# Designing a minibinder for a phenylalanine among arginines

On the DUF1492 domain-containing protein from Limosilactobacillus, a phenylalanine sits in a helical stretch crowded with arginines and lysine. That greasy ring and its positively charged surroundings formed the site for a 64-residue minibinder.

Target sequence: MSNMVEDKEIESEVVKFLDRDVRRSIMLIHSATSISSPRFDGMPKGSSNGNSSERKMIAYADAKSKMELVNAAFNMMDDDEAAVLQGLYVKGWTVTKISMELCLSRRSVFRLRKRGLLDFAYCYNAGELIDRLTNKETA

Starting binder: MKMKRKDLIKLYYSLFEGKEKKAYKRVLERGYATDKDIDEVAMKSSDPDEFDMFEDLVEEVKNQ

Every structure and outcome here reflects a computer prediction of the interface, with nothing measured in a lab.

At the start, the binder's fourth helix faced target Phe110 and its neighbors Arg106, Arg107 and Arg111. Its third helix reached target Thr94, Val95, Thr96 and Arg113, while the connecting loop met Phe110 and Lys114. In each round, a script made changes to the best design so far, called the reference.

## Round 1: E55M

Binder Glu55, in the fourth helix, lay against target Arg106 and Arg107 and formed a salt bridge with Arg106. The predicted call on E55M was reduced binding.

Methionine touched only Arg107. Binder Asp35 picked up a salt bridge to Arg106 but gave up its hydrogen bond to target Thr96. That exchange apparently did not make up for removing a well-placed negative charge.

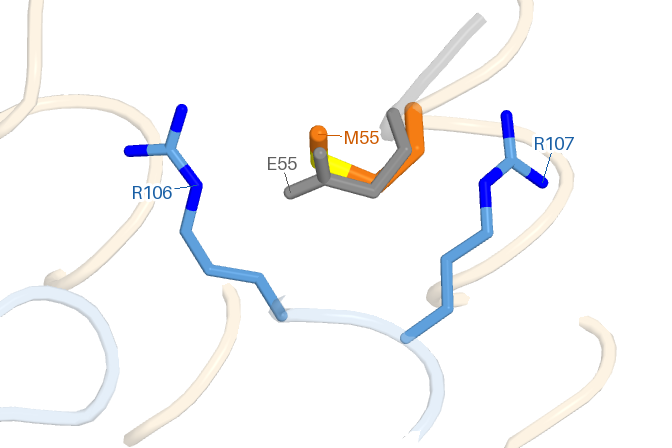
E55M beside target Arg106 and Arg107, with the old side chain in gray, the new one in orange and target residues in blue. Dashes in these pictures mark polar contacts in a single prediction; the text counts only contacts that most of the models share.

## Round 2: M43E

Binder Met43, in the third helix, rested against target Leu88 and Arg113. Compared with the reference, the computed binding outcome for M43E was a loss.

The binder adopted a different pose, in which Glu43 only grazed target Arg106. An acid might seem a natural partner for Arg113, but it probably made a poor neighbor for the nonpolar Leu88.

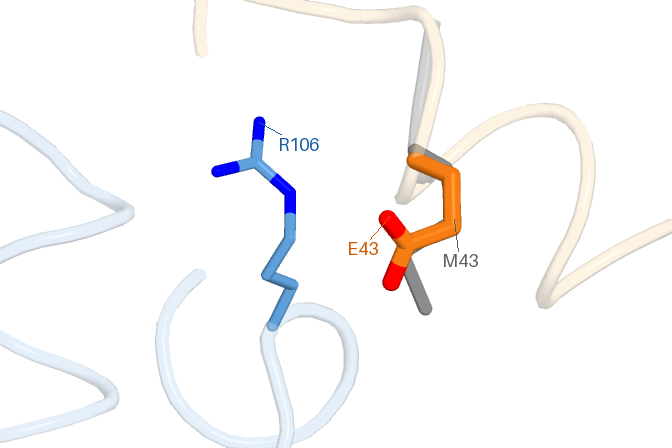
M43E and target Arg106, with the old binder laid onto the new pose.

## Round 3: M43Y+F51Y+D52M

Along with Met43, this round changed two residues in the binder's fourth helix. Phe51 touched target Arg106, Arg107 and Phe110, and Asp52 formed salt bridges with Arg107 and Arg111. With M43Y+F51Y+D52M, predicted affinity worsened sharply.

The binder could not be placed reliably. Losing the aspartate's charge was a plausible cause, though the three changes could not be judged separately.

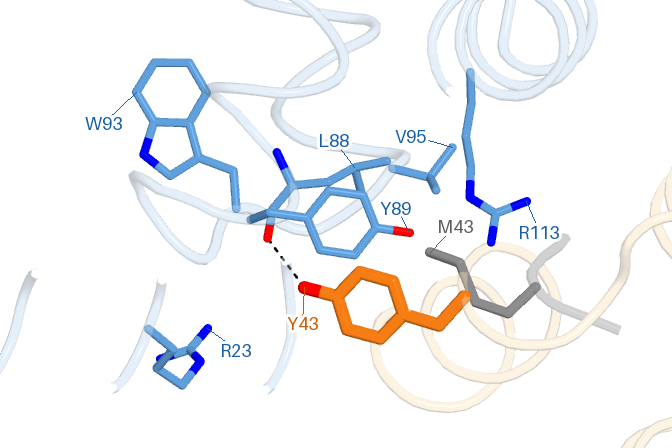
M43Y with nearby target residues, including Leu88, Tyr89, Trp93 and Arg113.

## Round 4: D35I+S46A+F51R

Binder Asp35 hydrogen-bonded to target Thr96, the backbone of loop residue Ser46 bonded to target Lys114, and Phe51 met target Phe110. Set against D35I+S46A+F51R, the reference was expected to be the better binder by far.

No dependable arrangement emerged. Isoleucine cannot make the side-chain hydrogen bond, and an arginine at 51 would face the target's own arginines, so either may have hurt.

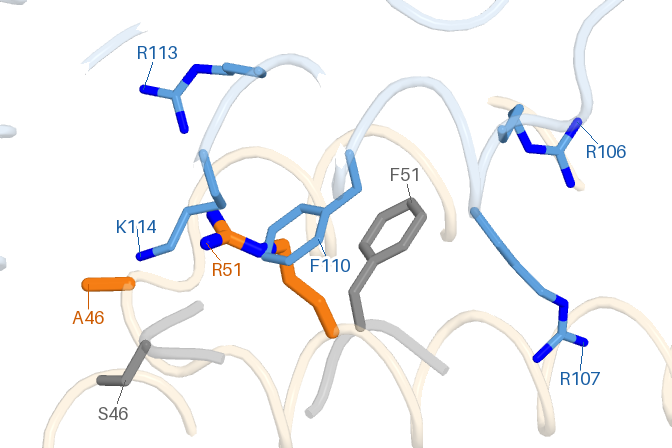
F51R and S46A laid onto the earlier pose, near target Arg106, Arg107, Phe110 and Lys114.

## Round 5: F51W

F51W enlarged the binder ring that sat among target Arg106, Arg107 and Phe110. The prediction came back as greatly reduced binding.

The binder's position became uncertain. Tryptophan preserved the aromatic character, which suggests that its double ring was too large or awkwardly shaped for the space.

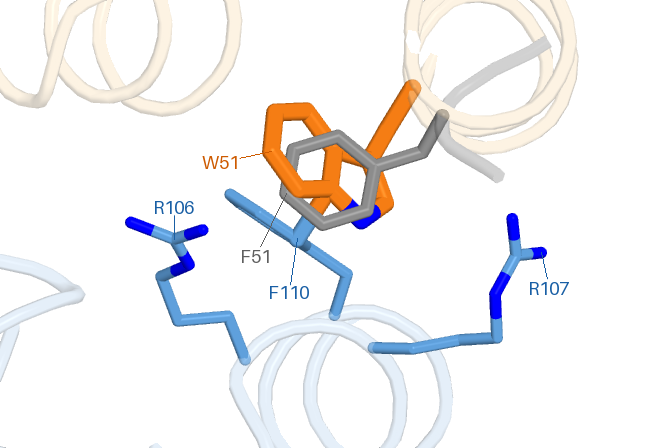
F51W with target Arg106, Arg107 and Phe110.

## Round 6: F51Y

F51Y added a hydroxyl to the same binder ring between target Phe110 and the arginines. The modelled binding outcome was a gain, and this design became the reference.

Tyr51 stayed against Arg107 and Phe110 but no longer against Arg106. No new hydrogen bond appeared, so the contacts did not explain the gain. Perhaps a single ring with a polar tip suited the charged surroundings. The result also suggested that the trouble in round 3 involved the other changes.

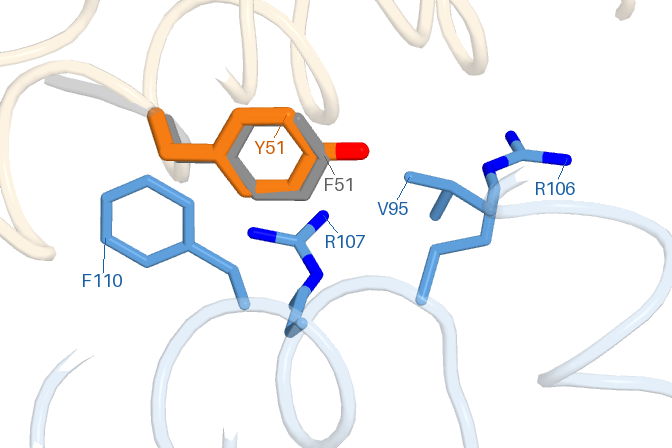
F51Y with target Val95, Arg106, Arg107 and Phe110.

## Round 7: I38L+D52G+E55T

Binder Ile38, in the third helix, leaned on target Val95 and Arg106, while Asp52 and Glu55 paired with the target's arginines. After I38L+D52G+E55T, computed affinity fell steeply.

The complex was too uncertain to read contacts from. Removing two acids probably cost much of the charge pairing, and glycine may also have loosened the helix. The leucine's part could not be separated out.

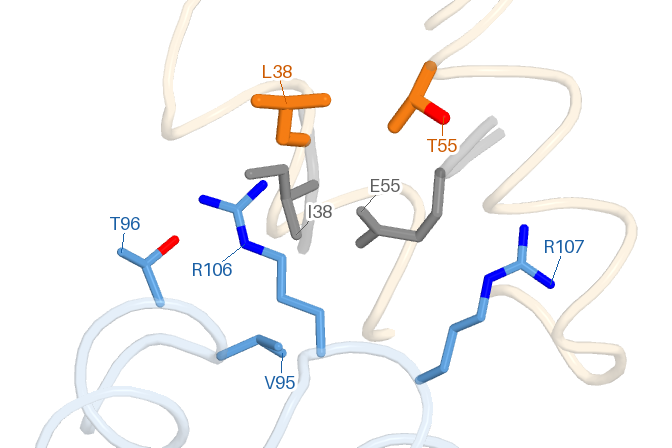
I38L and E55T with target Val95, Thr96, Arg106 and Arg107.

## Round 8: E55W

E55W put a broad aromatic ring in place of the binder glutamate that bridged to target Arg106. The reference was predicted to remain much the stronger binder.

The variant found no clear seat on the target. Tryptophan can stack against arginine, but like methionine in round 1 it lacks the negative charge, and its bulk may have deepened the loss.

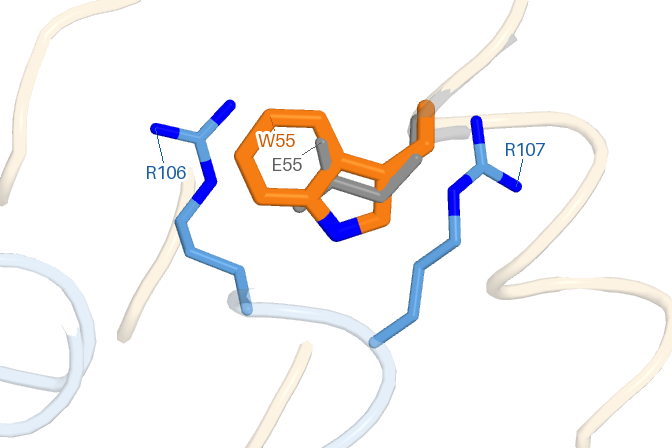
E55W laid onto the earlier pose, with target Arg106 and Arg107.

## Round 9: E20T

Glu20 sat in a binder loop and had no lasting contact with the target. The predicted call on E20T was essentially no effect on binding, so the reference stayed.

Threonine did not engage the target either. A loop away from the interface could presumably accept either polar side chain.

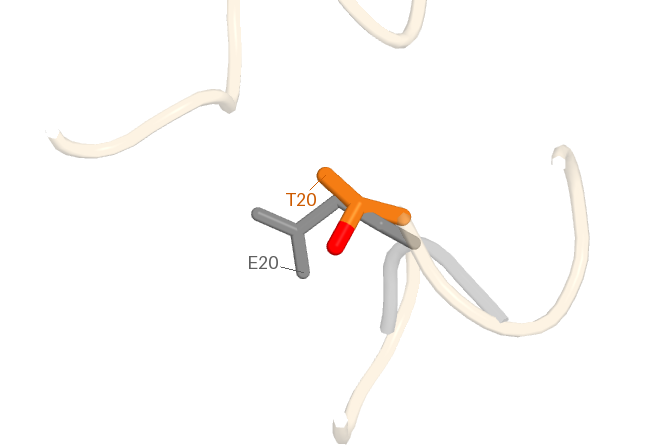
E20T, with no target residue close enough to draw.

## Round 10: L11K

Leu11, in the binder's first helix, also lay outside the interface. For L11K, the computed binding outcome was a wash, and the change was not kept.

Lys11 made no regular contact with the target, which fit the lack of effect despite the added charge.

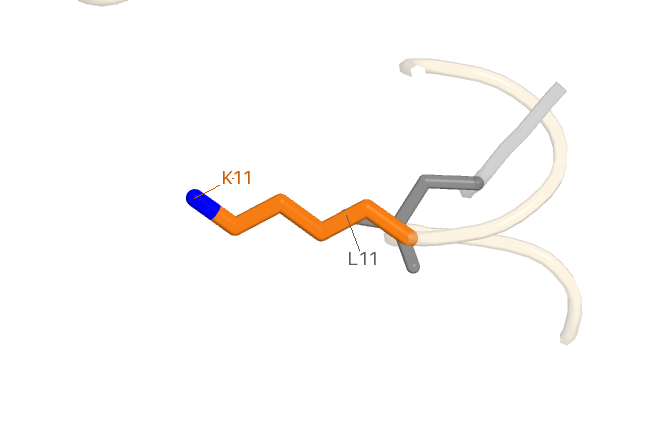
L11K, with no target residue within drawing range.

## Round 11: M43T+K44S+S45L

These positions ran from the binder's third helix into the loop. Met43 touched target Leu88 and Arg113, Lys44 had no consistent partner, and Ser45 lay against target Phe110. With M43T+K44S+S45L, predicted affinity improved, and all three changes joined Tyr51 in the reference.

Thr43 rested against Arg113 and hydrogen-bonded to it through the backbone, Ser44 stayed free of the target, and Leu45 met Phe110. Nearby, binder Ser46 gained hydrogen bonds to target Glu11 and Lys114, and binder Pro48 reached Lys114. Leucine probably gave the ring a better nonpolar partner, while the smaller threonine may have let the loop settle. No single change could be credited.

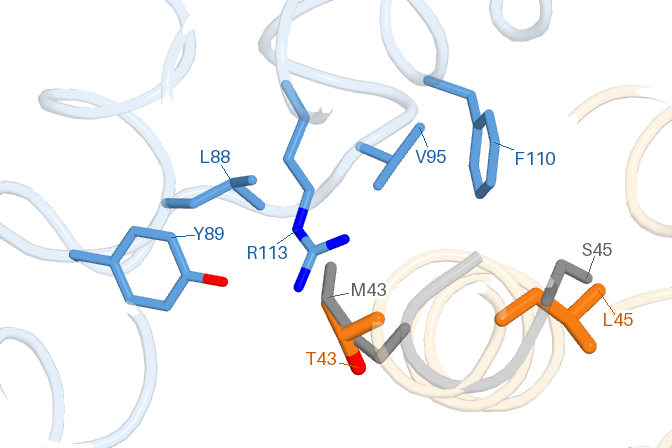
M43T and S45L with target Leu88, Tyr89, Val95, Phe110 and Arg113.

## Round 12: M53E

Met53 belonged to the binder's fourth helix but made no sustained contact with the target. Against M53E, the reference was expected to bind far better.

Glu53 had no target partner either, so the contacts offered no explanation. Methionine may have supported the binder's own fold, or another acid may have strained a helix already rich in negative charge.

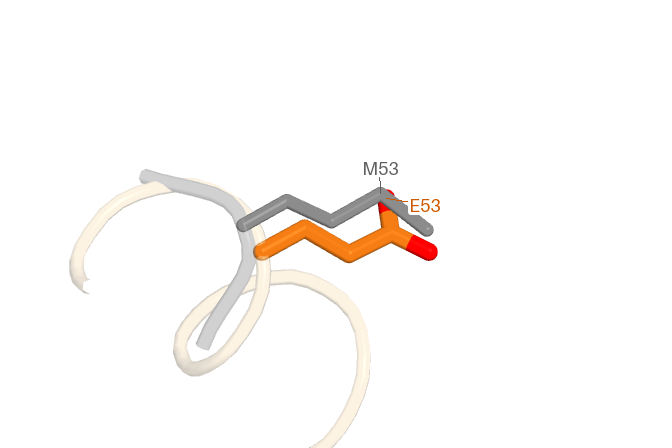
M53E, with no target residue near enough to show.

## Round 13: K62E

K62E reversed a charge near the end of the binder's fourth helix, where Lys62 had no regular target partner. Modelled binding was about unchanged, and the reference stood.

Glu62 remained off the interface. Binder Glu59 gained a salt bridge to target Arg107, while binder Asp52 lost its backbone hydrogen bond to that arginine, and these shifts may have offset each other.

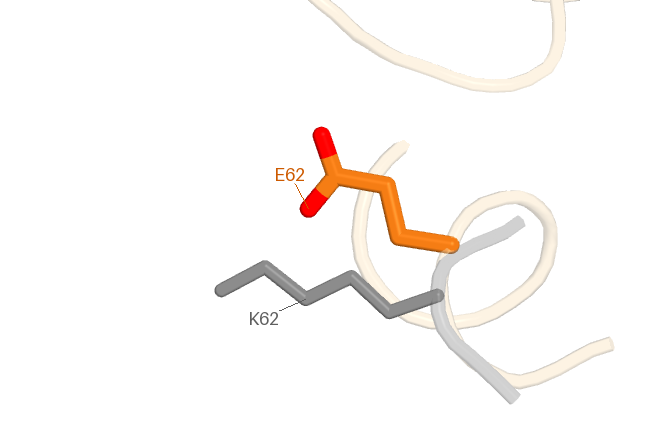
K62E, with no target residue close enough to draw.

## Round 14: G18K+L45I+Y51R

Binder Gly18 lay in a loop outside the interface. Leu45 and Tyr51 both touched target Phe110, and Tyr51 also met Arg107. The predicted binding outcome for G18K+L45I+Y51R was a heavy loss.

No trustworthy pose came out. As in round 4, an arginine at 51 could have been repelled by the positive site, although both times it arrived with other changes.

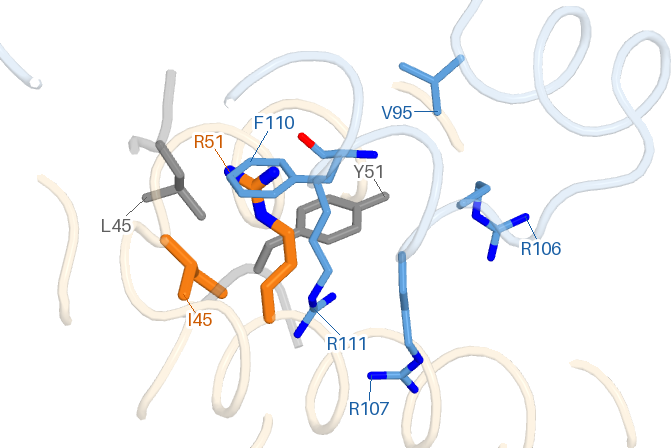
Y51R and L45I laid onto the earlier pose, near target Arg106, Arg107, Phe110 and Arg111.

## Round 15: T43F+Y51F+K62E

Binder Thr43 held target Arg113, Tyr51 lay against target Arg107 and Phe110, and Lys62 was unengaged. With T43F+Y51F+K62E, computed affinity worsened.

Phe43 spread across target Leu88, Val95 and Arg113, and Phe51 regained Arg106. However, the backbone bond to Arg113 disappeared, as did the hydrogen bonds binder Ser46 had gained in round 11. K62E alone had been neutral, so the likelier causes were the bulk at 43 and the undoing of round 6.

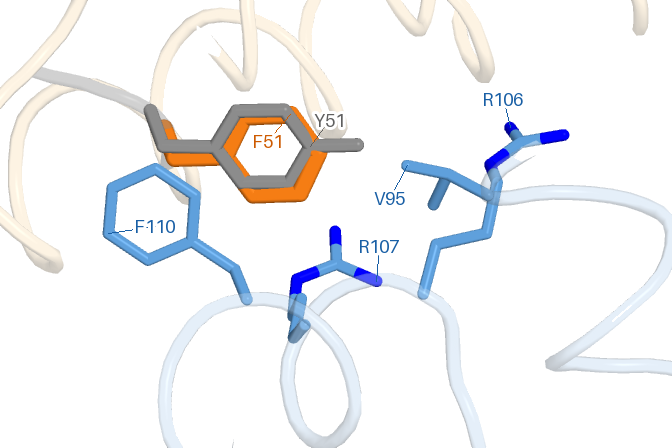
Y51F with target Val95, Arg106, Arg107 and Phe110.

## Round 16: D39E+T43Y+D52M

Binder Asp39 touched target Thr94 and hydrogen-bonded to the backbone of Val95. Binder Thr43 met target Arg113, and Asp52 bridged to target Arg107 and Arg111. Next to D39E+T43Y+D52M, the reference was the better predicted binder by a wide margin.

The variant's placement was unresolved. It shared Tyr43 and Met52 with round 3, which cast suspicion on that pair without clearing the longer acid at 39.

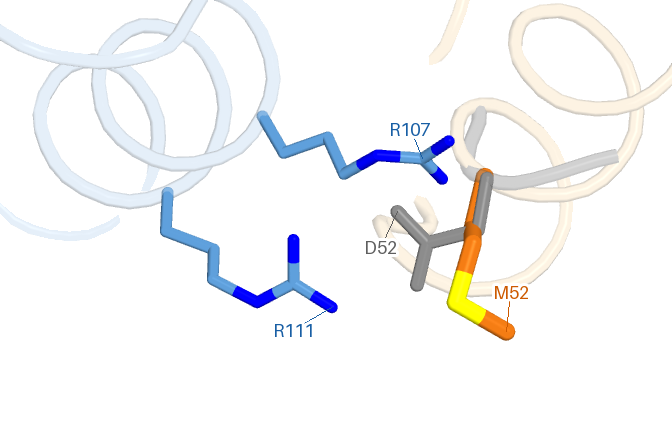
D52M laid onto the earlier pose, with target Arg107 and Arg111.

## Round 17: L11K

L11K came up again, now on a reference carrying the round 11 changes, with binder Leu11 still outside the interface. The predicted call was enhanced binding, and the change was carried forward.

Lys11 still had no steady target partner, leaving the gain unexplained by contacts. Given the neutral result in round 10, any benefit may have been indirect and dependent on the rest of the sequence.

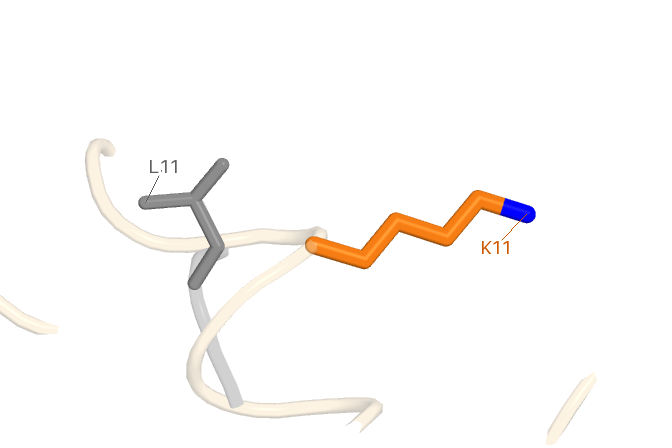
L11K, with no target residue near enough to show.

## Round 18: V58K

Val58, in the binder's fourth helix, just brushed target Arg106. Relative to the reference, the modelled binding outcome for V58K was a large loss.

The binder no longer had a well-defined position. Lysine may have been repelled by Arg106, or valine may have been needed for the binder's own packing.

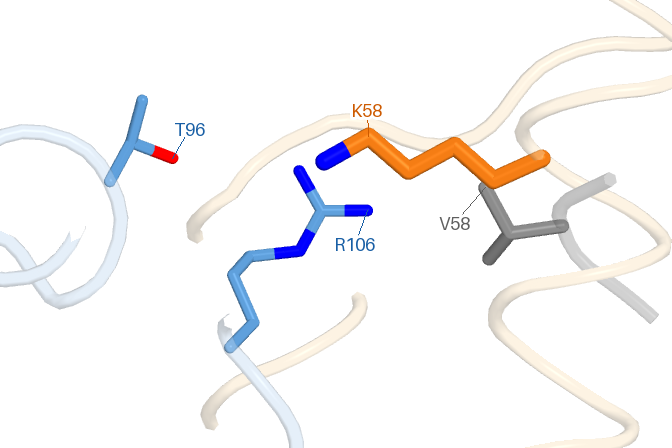
V58K laid onto the earlier pose, with target Thr96 and Arg106.

## Round 19: T43Y

Binder Thr43 lay against target Arg113 and bonded to it through the backbone. Faced with T43Y alone, the reference was expected to remain the better binder.

Tyr43 touched target Leu88 instead. Binder Ala42 lost its own backbone bond to Arg113, and binder Ser46 lost its side-chain bonds to target Glu11 and Lys114. The resemblance to round 15 suggested that a large ring here displaced the neighboring loop.

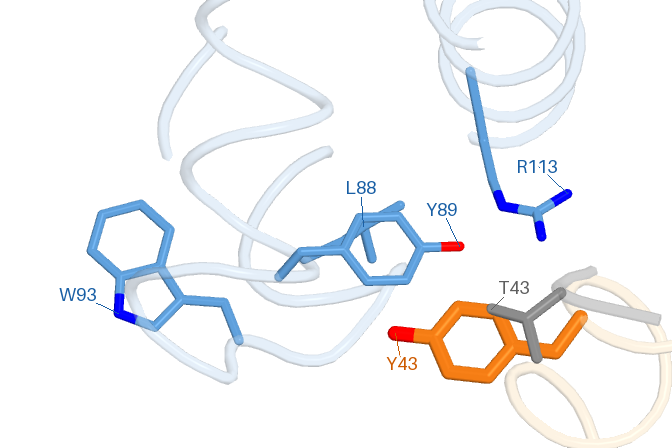
T43Y with target Leu88, Tyr89, Trp93 and Arg113.

## The resulting design

The best design overall came from round 17 and carried L11K+M43T+K44S+S45L+F51Y. It was predicted to bind far better than the start, with a confidently modelled interface.

Final binder: MKMKRKDLIKKYYSLFEGKEKKAYKRVLERGYATDKDIDEVATSLSDPDEYDMFEDLVEEVKNQ

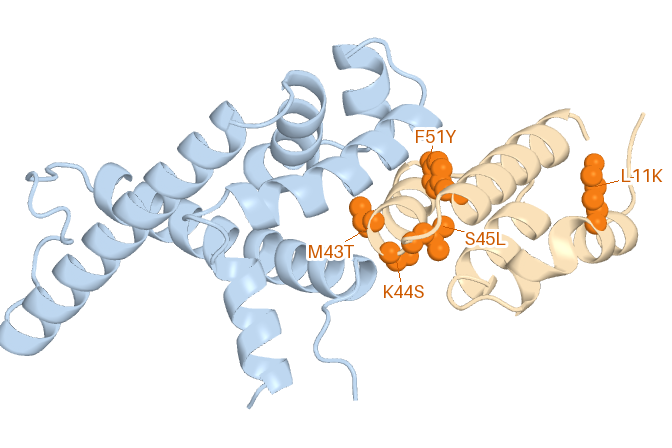
The whole final complex, with the target in pale blue, the binder in pale orange and side chains that differ from the start as orange spheres.

## What this target wants from a binder

The predictions favored acids facing the target's arginines: binder Asp52 with Arg107 and Arg111, Glu55 with Arg106, and Asp56 with Arg107. The evidence was most direct for Glu55, since Asp52 was only changed in combinations and Asp56 never was.

Around target Phe110, they favored a single aromatic ring at binder position 51, preferably tyrosine, accompanied by nonpolar Leu45 and Pro48. A compact threonine at 43 went with backbone bonding to target Arg113 and with binder Ser46 reaching target Glu11 and Lys114. Binder Asp35, Ile38 and Asp39 completed the interface, offering hydrogen bonds and a nonpolar contact to the target stretch from Thr94 to Thr96.

The predictions argued against neutral replacements for Glu55, tryptophan at 51, glutamate or a large ring at 43, and positive charge near the arginines, as at 58 and probably 51. They also favored keeping Met53 over glutamate, so a position without target contacts was not necessarily free to change.